Student: The target is an Lsr2 family protein from Mycobacteriaceae: MGKIVTIDYIDDLDGVPIDEKDVDTVEFSYRGEDYTLVLTTKNGAQFNKDIARYIKAAKKAKADEGRPARRPVRTRKAAEAKATPKRKVSARRARKVSGPERNQAIREWARANGHNVSERGRISTEIIAAYEAAN

The starting binder is a nanobody: QVQLVESGGGLVQAGGTLKLSCAASGSDSSFNYMAWYRQAPGKQRELVASINSGGITYYADSVKGRFTISKDNAENTLYLRMNSLKPEDTAVYYCKAGIRLGLGSVGYWGQGTQVTVSS

Modelled complex:
């Protein structure tokens, strides 16, 4: 049955299912590490409120400095150390084994099953996984 | 390949207790969450309880304090202990498990187990 597989969004803080239209994605860096949270609209709004005083202070510090010209040393070191050889190899090692015919089949399946998919470019990981699970 | 098989349903008198199980098989991938849904005749399927990989639980208001969700990671089995059952809890109960991919999760459903609570 074609409805056995779904694409779901789950709040990373409280585990509540989220309708796709209501997903709030929050990305932030803290002490040199990057984080991503998938949140309900409510929890996303609370995150914004909780961080607001720090964002305000950071914007004032940036304005006092005039035009920030560089990134933090840790961010630059991490990007510099990893950017040249691994980035391209990692992209090729990802599930990038596809001919044009397979990609077209995935798009046709996705449209037939009510998934949003672009006419060109990359097909989202979620859609590819749903296609493979159903086929 | 993922298969979810529910068991433990049945007929019970109001005020009674049941424990549902959901055995997951067919994948070595860790689920980022598992959940119980239910569907009464003529109604939409609704979330009853969920548990994420970090052990954080959620319960629908109608079952808080009466139902307990838990997961045995070694057996890859999800449980729902249902106490103080009411006739309104009568439904087919479905297990659901999700695997995180990108920002979303691919959700898999079981076939369901019937729970009937008589007055």

Where does it sit?

Tutor: Mainly along the target's acidic N-terminal stretch. The nanobody's K96 and R100 form salt bridges with target D8 and D12, its CDR3 backbone pairs with T6 and D8, and CDR2 covers D14 to V16. Numbering is sequential along each chain. All structures here are modelled, so every effect on binding is a prediction, not a measurement.

Student: Call the best design so far the template. What does the nanobody edit K96R do to complex formation?

Tutor: It is predicted to make little difference, so the template stays. Arginine preserves this CDR3 salt bridge to target D8 and adds a hydrogen bond to T6, without evident benefit.

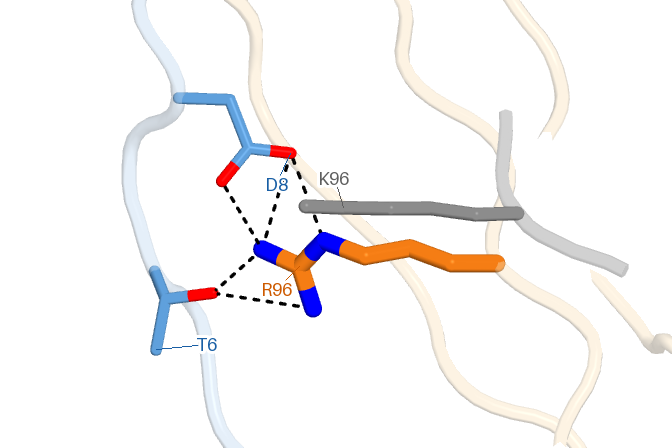
K96R beside target T6 and D8, with the old side chain gray, the new one orange and target residues blue. Each close-up shows one of several predicted models, with close polar atoms joined by dashes; the text goes by what most predictions agree on, which may be fewer bonds.

Student: Would you keep or drop a candidate with Y58I and S105R?

Tutor: Drop it; predicted binding suffers. In the template, Y58 rests against target V16 and S105 pairs backbones with D8. The candidate has no reliable placement, and either edit could be responsible.

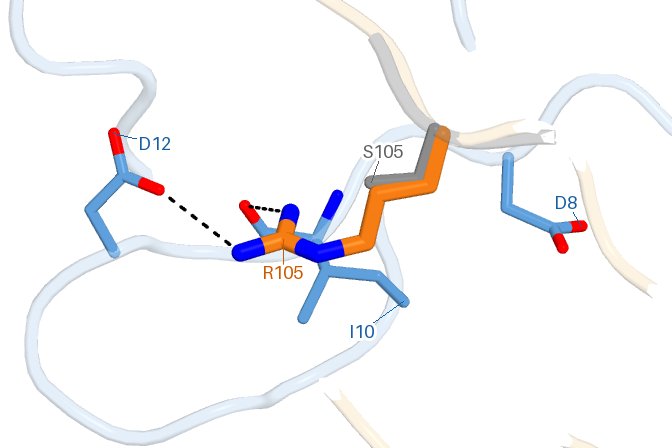
S105R with target D8, I10 and D12.

Student: Does R100W leave binding unchanged?

Tutor: No, predicted binding goes down, and no dependable pose emerges. Tryptophan lacks the positive charge that pairs with target D12, a likely reason.

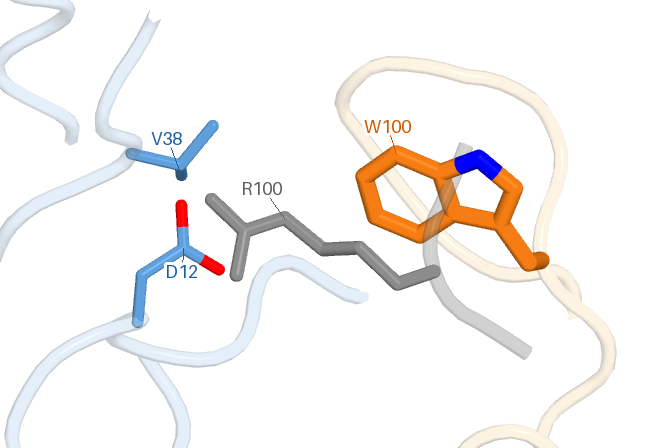
R100W with target D12 and V38.

Student: How do Y33T and S105G affect complex formation?

Tutor: It is predicted to be disfavoured, with the pose uncertain. Y33 in CDR1 hydrogen-bonds to target D8 and lies against I10. Threonine may not reach them, while glycine may loosen the backbone pairing with D8.

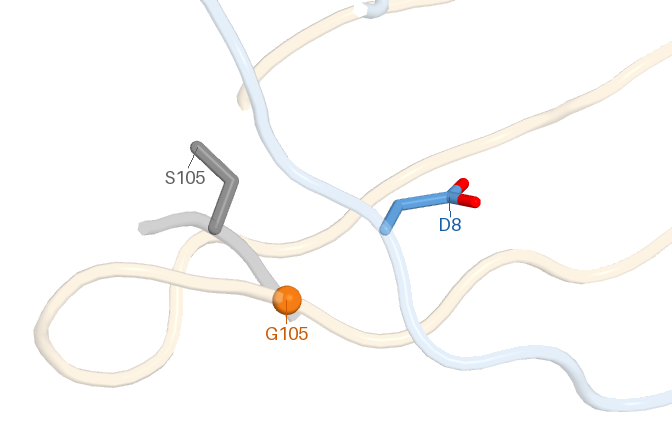
S105G with target D8.

Student: Keep or drop I56L with L103V?

Tutor: Either way; predicted binding hardly shifts, and the template stays. L56 touches target D14 as isoleucine does. In CDR3, the shorter V103 keeps target V38, loses T25 and gains a backbone hydrogen bond to E126.

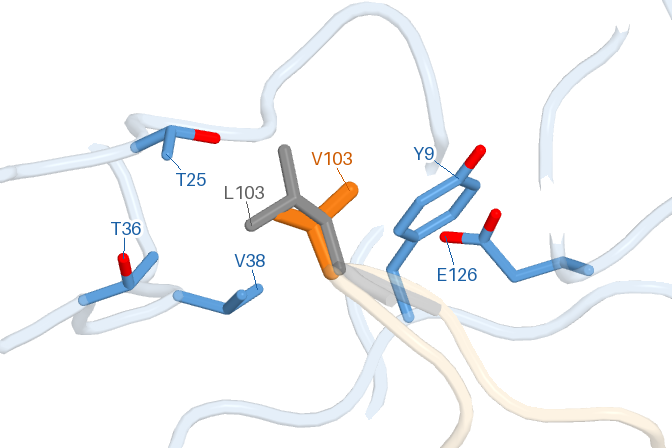
L103V with target T25, V38 and E126.

Student: Does T57I leave binding unchanged?

Tutor: Yes, essentially, in the prediction, so it isn't adopted. T57 in CDR2 only grazes target D14, and isoleucine finds no lasting contact.

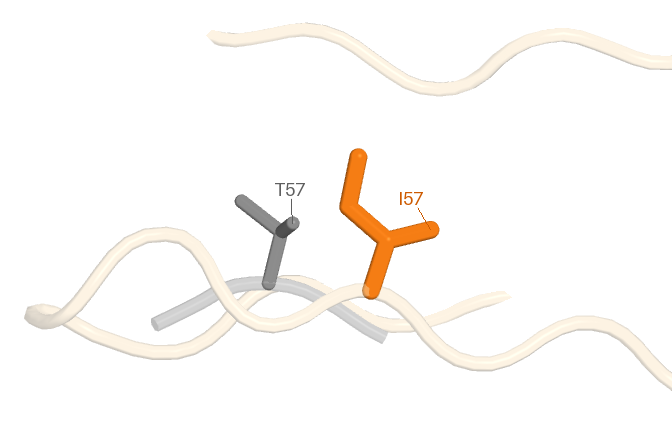
T57I, with no target residue near enough to draw.

Student: What do you predict for G102N with S105K?

Tutor: Complex formation is expected to be disfavoured, with no convincing pose. G102 has no stable target contact, whereas S105 pairs with target D8. Lysine might disturb that pairing, or the loop might need glycine's flexibility.

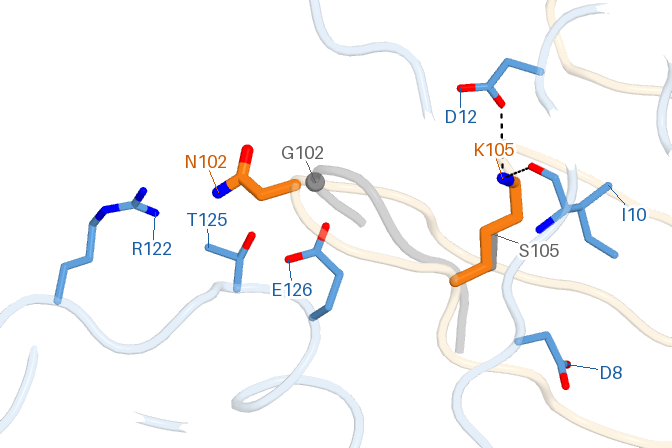
G102N and S105K with target residues including D8, D12 and E126.

Student: Would you keep Y58N?

Tutor: Keep it; predicted binding improves, and this becomes the template. Tyrosine's packing against target V16 gives way to hydrogen bonds with the backbone of D14 and G15. A smaller side chain may fit this loop more closely. Nanobody Y33 also gains packing against D8.

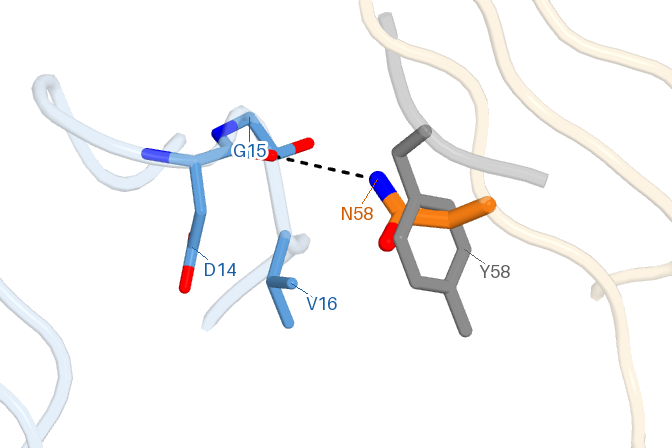
Y58N with target D14, G15 and V16.

Student: Do L103W and S105K leave binding unchanged?

Tutor: No, predicted binding falls sharply, and the placement becomes unreliable. L103 nestles against target T25 and V38, its backbone bonding to E126. Tryptophan may be too bulky there, but lysine could also upset the pairing with D8.

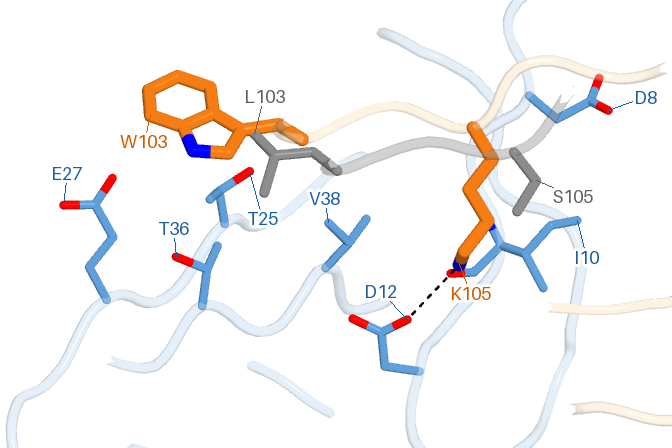
L103W and S105K with target residues including D8, T25 and V38.

Student: What does N58I do to complex formation?

Tutor: It is predicted to leave it about the same, so N58 stays. Isoleucine trades the hydrogen bonds for packing against target G15 and V16. Those bonds therefore look dispensable, and being smaller than tyrosine may matter more. This also casts suspicion on S105R in the earlier pair with Y58I.

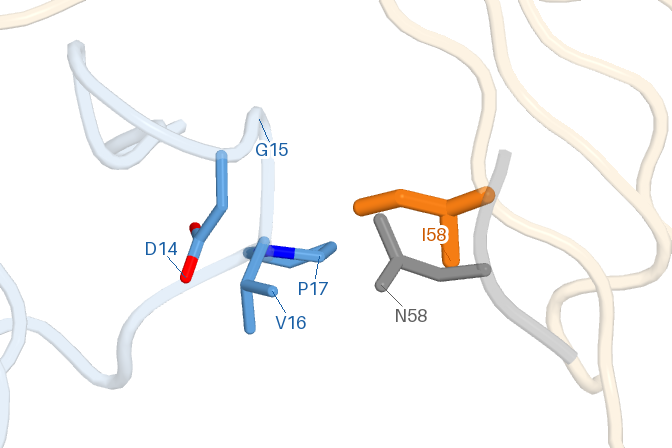
N58I with target D14 through P17.

Student: Keep or drop N52Q with L103K?

Tutor: Drop it; modelled binding suffers. In CDR2, N52 only brushes target D14 and G15, while Q52 bonds to the backbone of D11 and D12 and touches G15. But K103 retains only T25, losing V38 and E126. The pose shifts, and nanobody Y33 loses its packing on D8, N58 its bond to D14, and L101 its contact with A129. Charge may suit the V38 patch poorly, though neither edit is isolated.

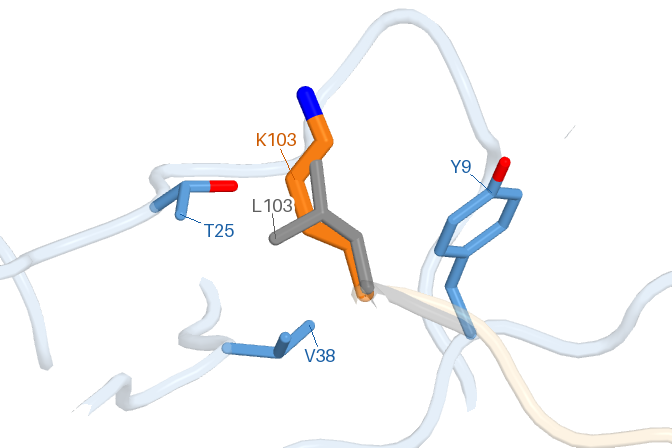
L103K with target Y9, T25 and V38, the old binder laid onto the new pose.

Student: Is binding unchanged by Y33L?

Tutor: No, it is expected to weaken, and no trustworthy pose appears. Leucine has neither the hydroxyl that bonds to target D8 nor the ring that lies against D8 and I10, so hydrophobicity alone seems insufficient.

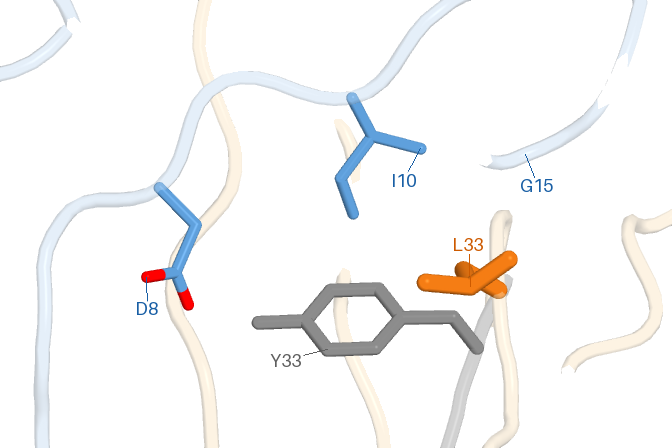
Y33L with target D8, I10 and G15.

Student: How do L103P and S105K affect complex formation?

Tutor: It is predicted to be strongly disfavoured, without a settled pose. Proline restricts the backbone and removes leucine's reach toward target T25 and V38. Lysine again replaces the serine paired with D8, so the blame can't be divided.

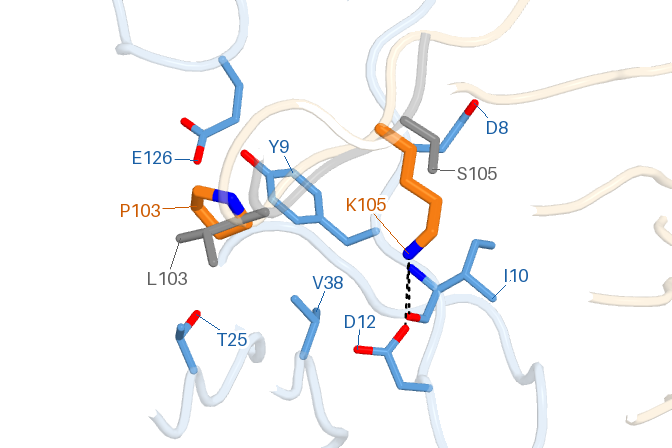
L103P and S105K with target residues including D8, T25 and V38.

Student: Would you keep R100G?

Tutor: Drop it; computed binding suffers and the pose is uncertain. Both a large and a tiny neutral replacement now fare worse, suggesting that the salt bridge to target D12 matters.

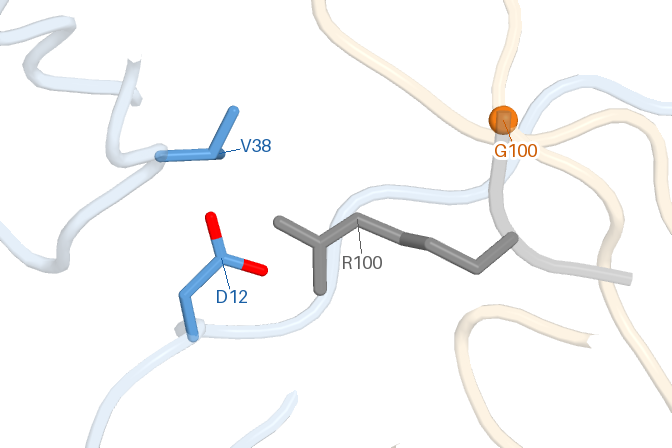
R100G with target D12 and V38.

Student: Do S50A and S105L leave binding unchanged?

Tutor: No, predicted binding declines, with no clear placement. S50 in CDR2 only skims target G15 in this template, and S105 bonds to D8 through backbone atoms that leucine also has. The contacts alone don't explain the loss.

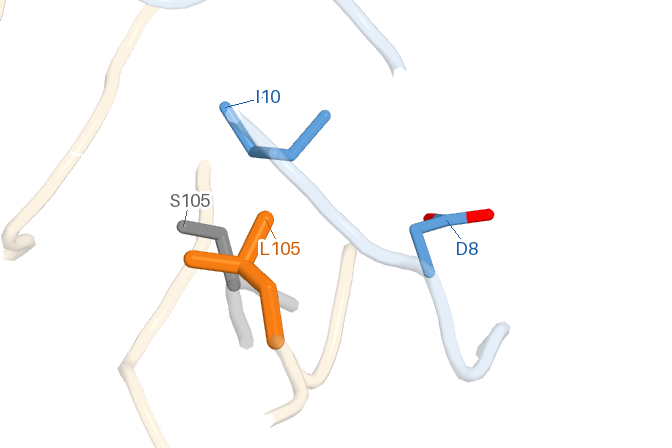
S105L with target D8 and I10.

Student: What do you predict for S105N with G107P?

Tutor: Complex formation is predicted to be strongly favoured, making this the template. N105 keeps the backbone pairing with target D8 and adds another hydrogen bond to that backbone. P107 exchanges glycine's backbone bond with T6 for packing against D8. The pose shifts, costing nanobody L101 its contact with A129, and L103 those with T25 and E126. Proline may stiffen CDR3 while asparagine secures it, but the credit belongs to the pair.

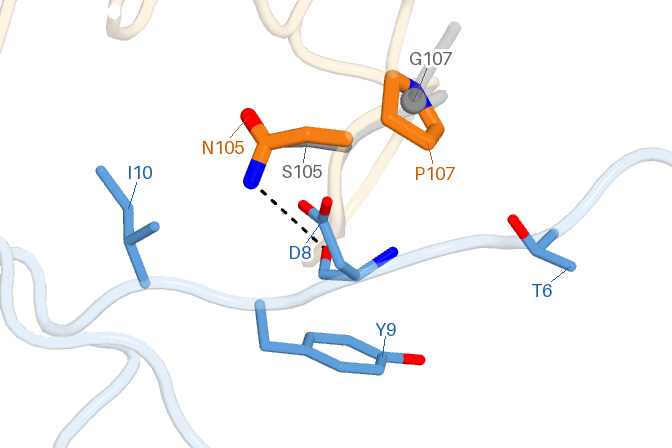
S105N and G107P with target T6, D8, Y9 and I10.

Student: Keep or drop N52L?

Tutor: Keep it as the template; predicted binding improves. Asparagine scarcely reaches target I10, D12 and G15, whereas leucine packs against all three, plausibly filling a gap with nonpolar surface. Nanobody S50 bonds to the G15 backbone, L103 regains T25 and N105 adds a bond to D8, although N58 loses its bond to D14.

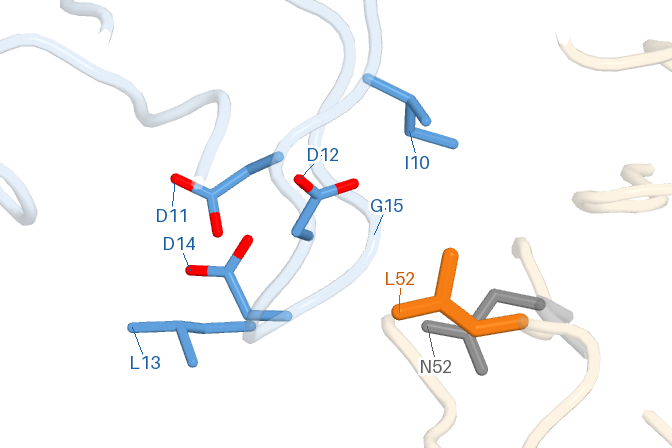
N52L with target I10 through G15.

Student: Which design comes out best overall?

Tutor: The one carrying N52L, Y58N, S105N and G107P: QVQLVESGGGLVQAGGTLKLSCAASGSDSSFNYMAWYRQAPGKQRELVASILSGGITNYADSVKGRFTISKDNAENTLYLRMNSLKPEDTAVYYCKAGIRLGLGNVPYWGQGTQVTVSS

It is predicted to bind far better than the start, with moderate confidence in its modelled interface.

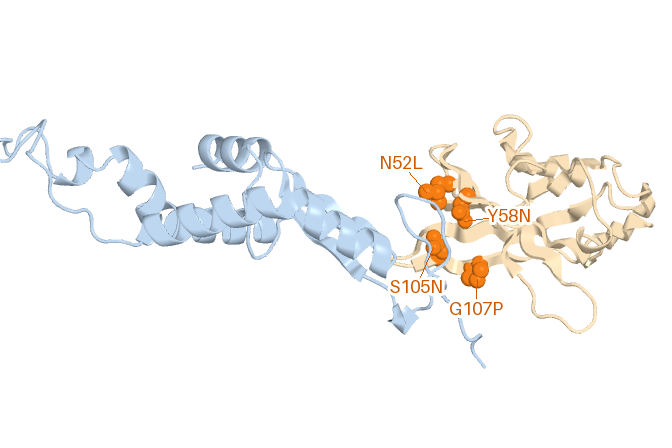
The final complex, with the target pale blue, the binder pale orange and side chains that differ from the start as orange spheres.

Student: So what does this target want from a binder?

Tutor: The predictions favour a close grip around target D8: tyrosine at nanobody position 33, lysine or arginine at 96, and N105 together with P107. They also favour arginine at 100, opposite target D12. Around these, they prefer moderately sized side chains: leucine at 52 against target I10, D12 and G15, asparagine or isoleucine at 58 beside G15, and leucine or valine at 103 against V38.

They argue against removing the charge at 100 or the tyrosine at 33. Tryptophan, proline or lysine at 103, and arginine, lysine, glycine or leucine at 105, also look unwise, though each appears only alongside another edit. Even on this acidic site, positive charge seems useful where it has a specific partner, rather than wherever it can be added.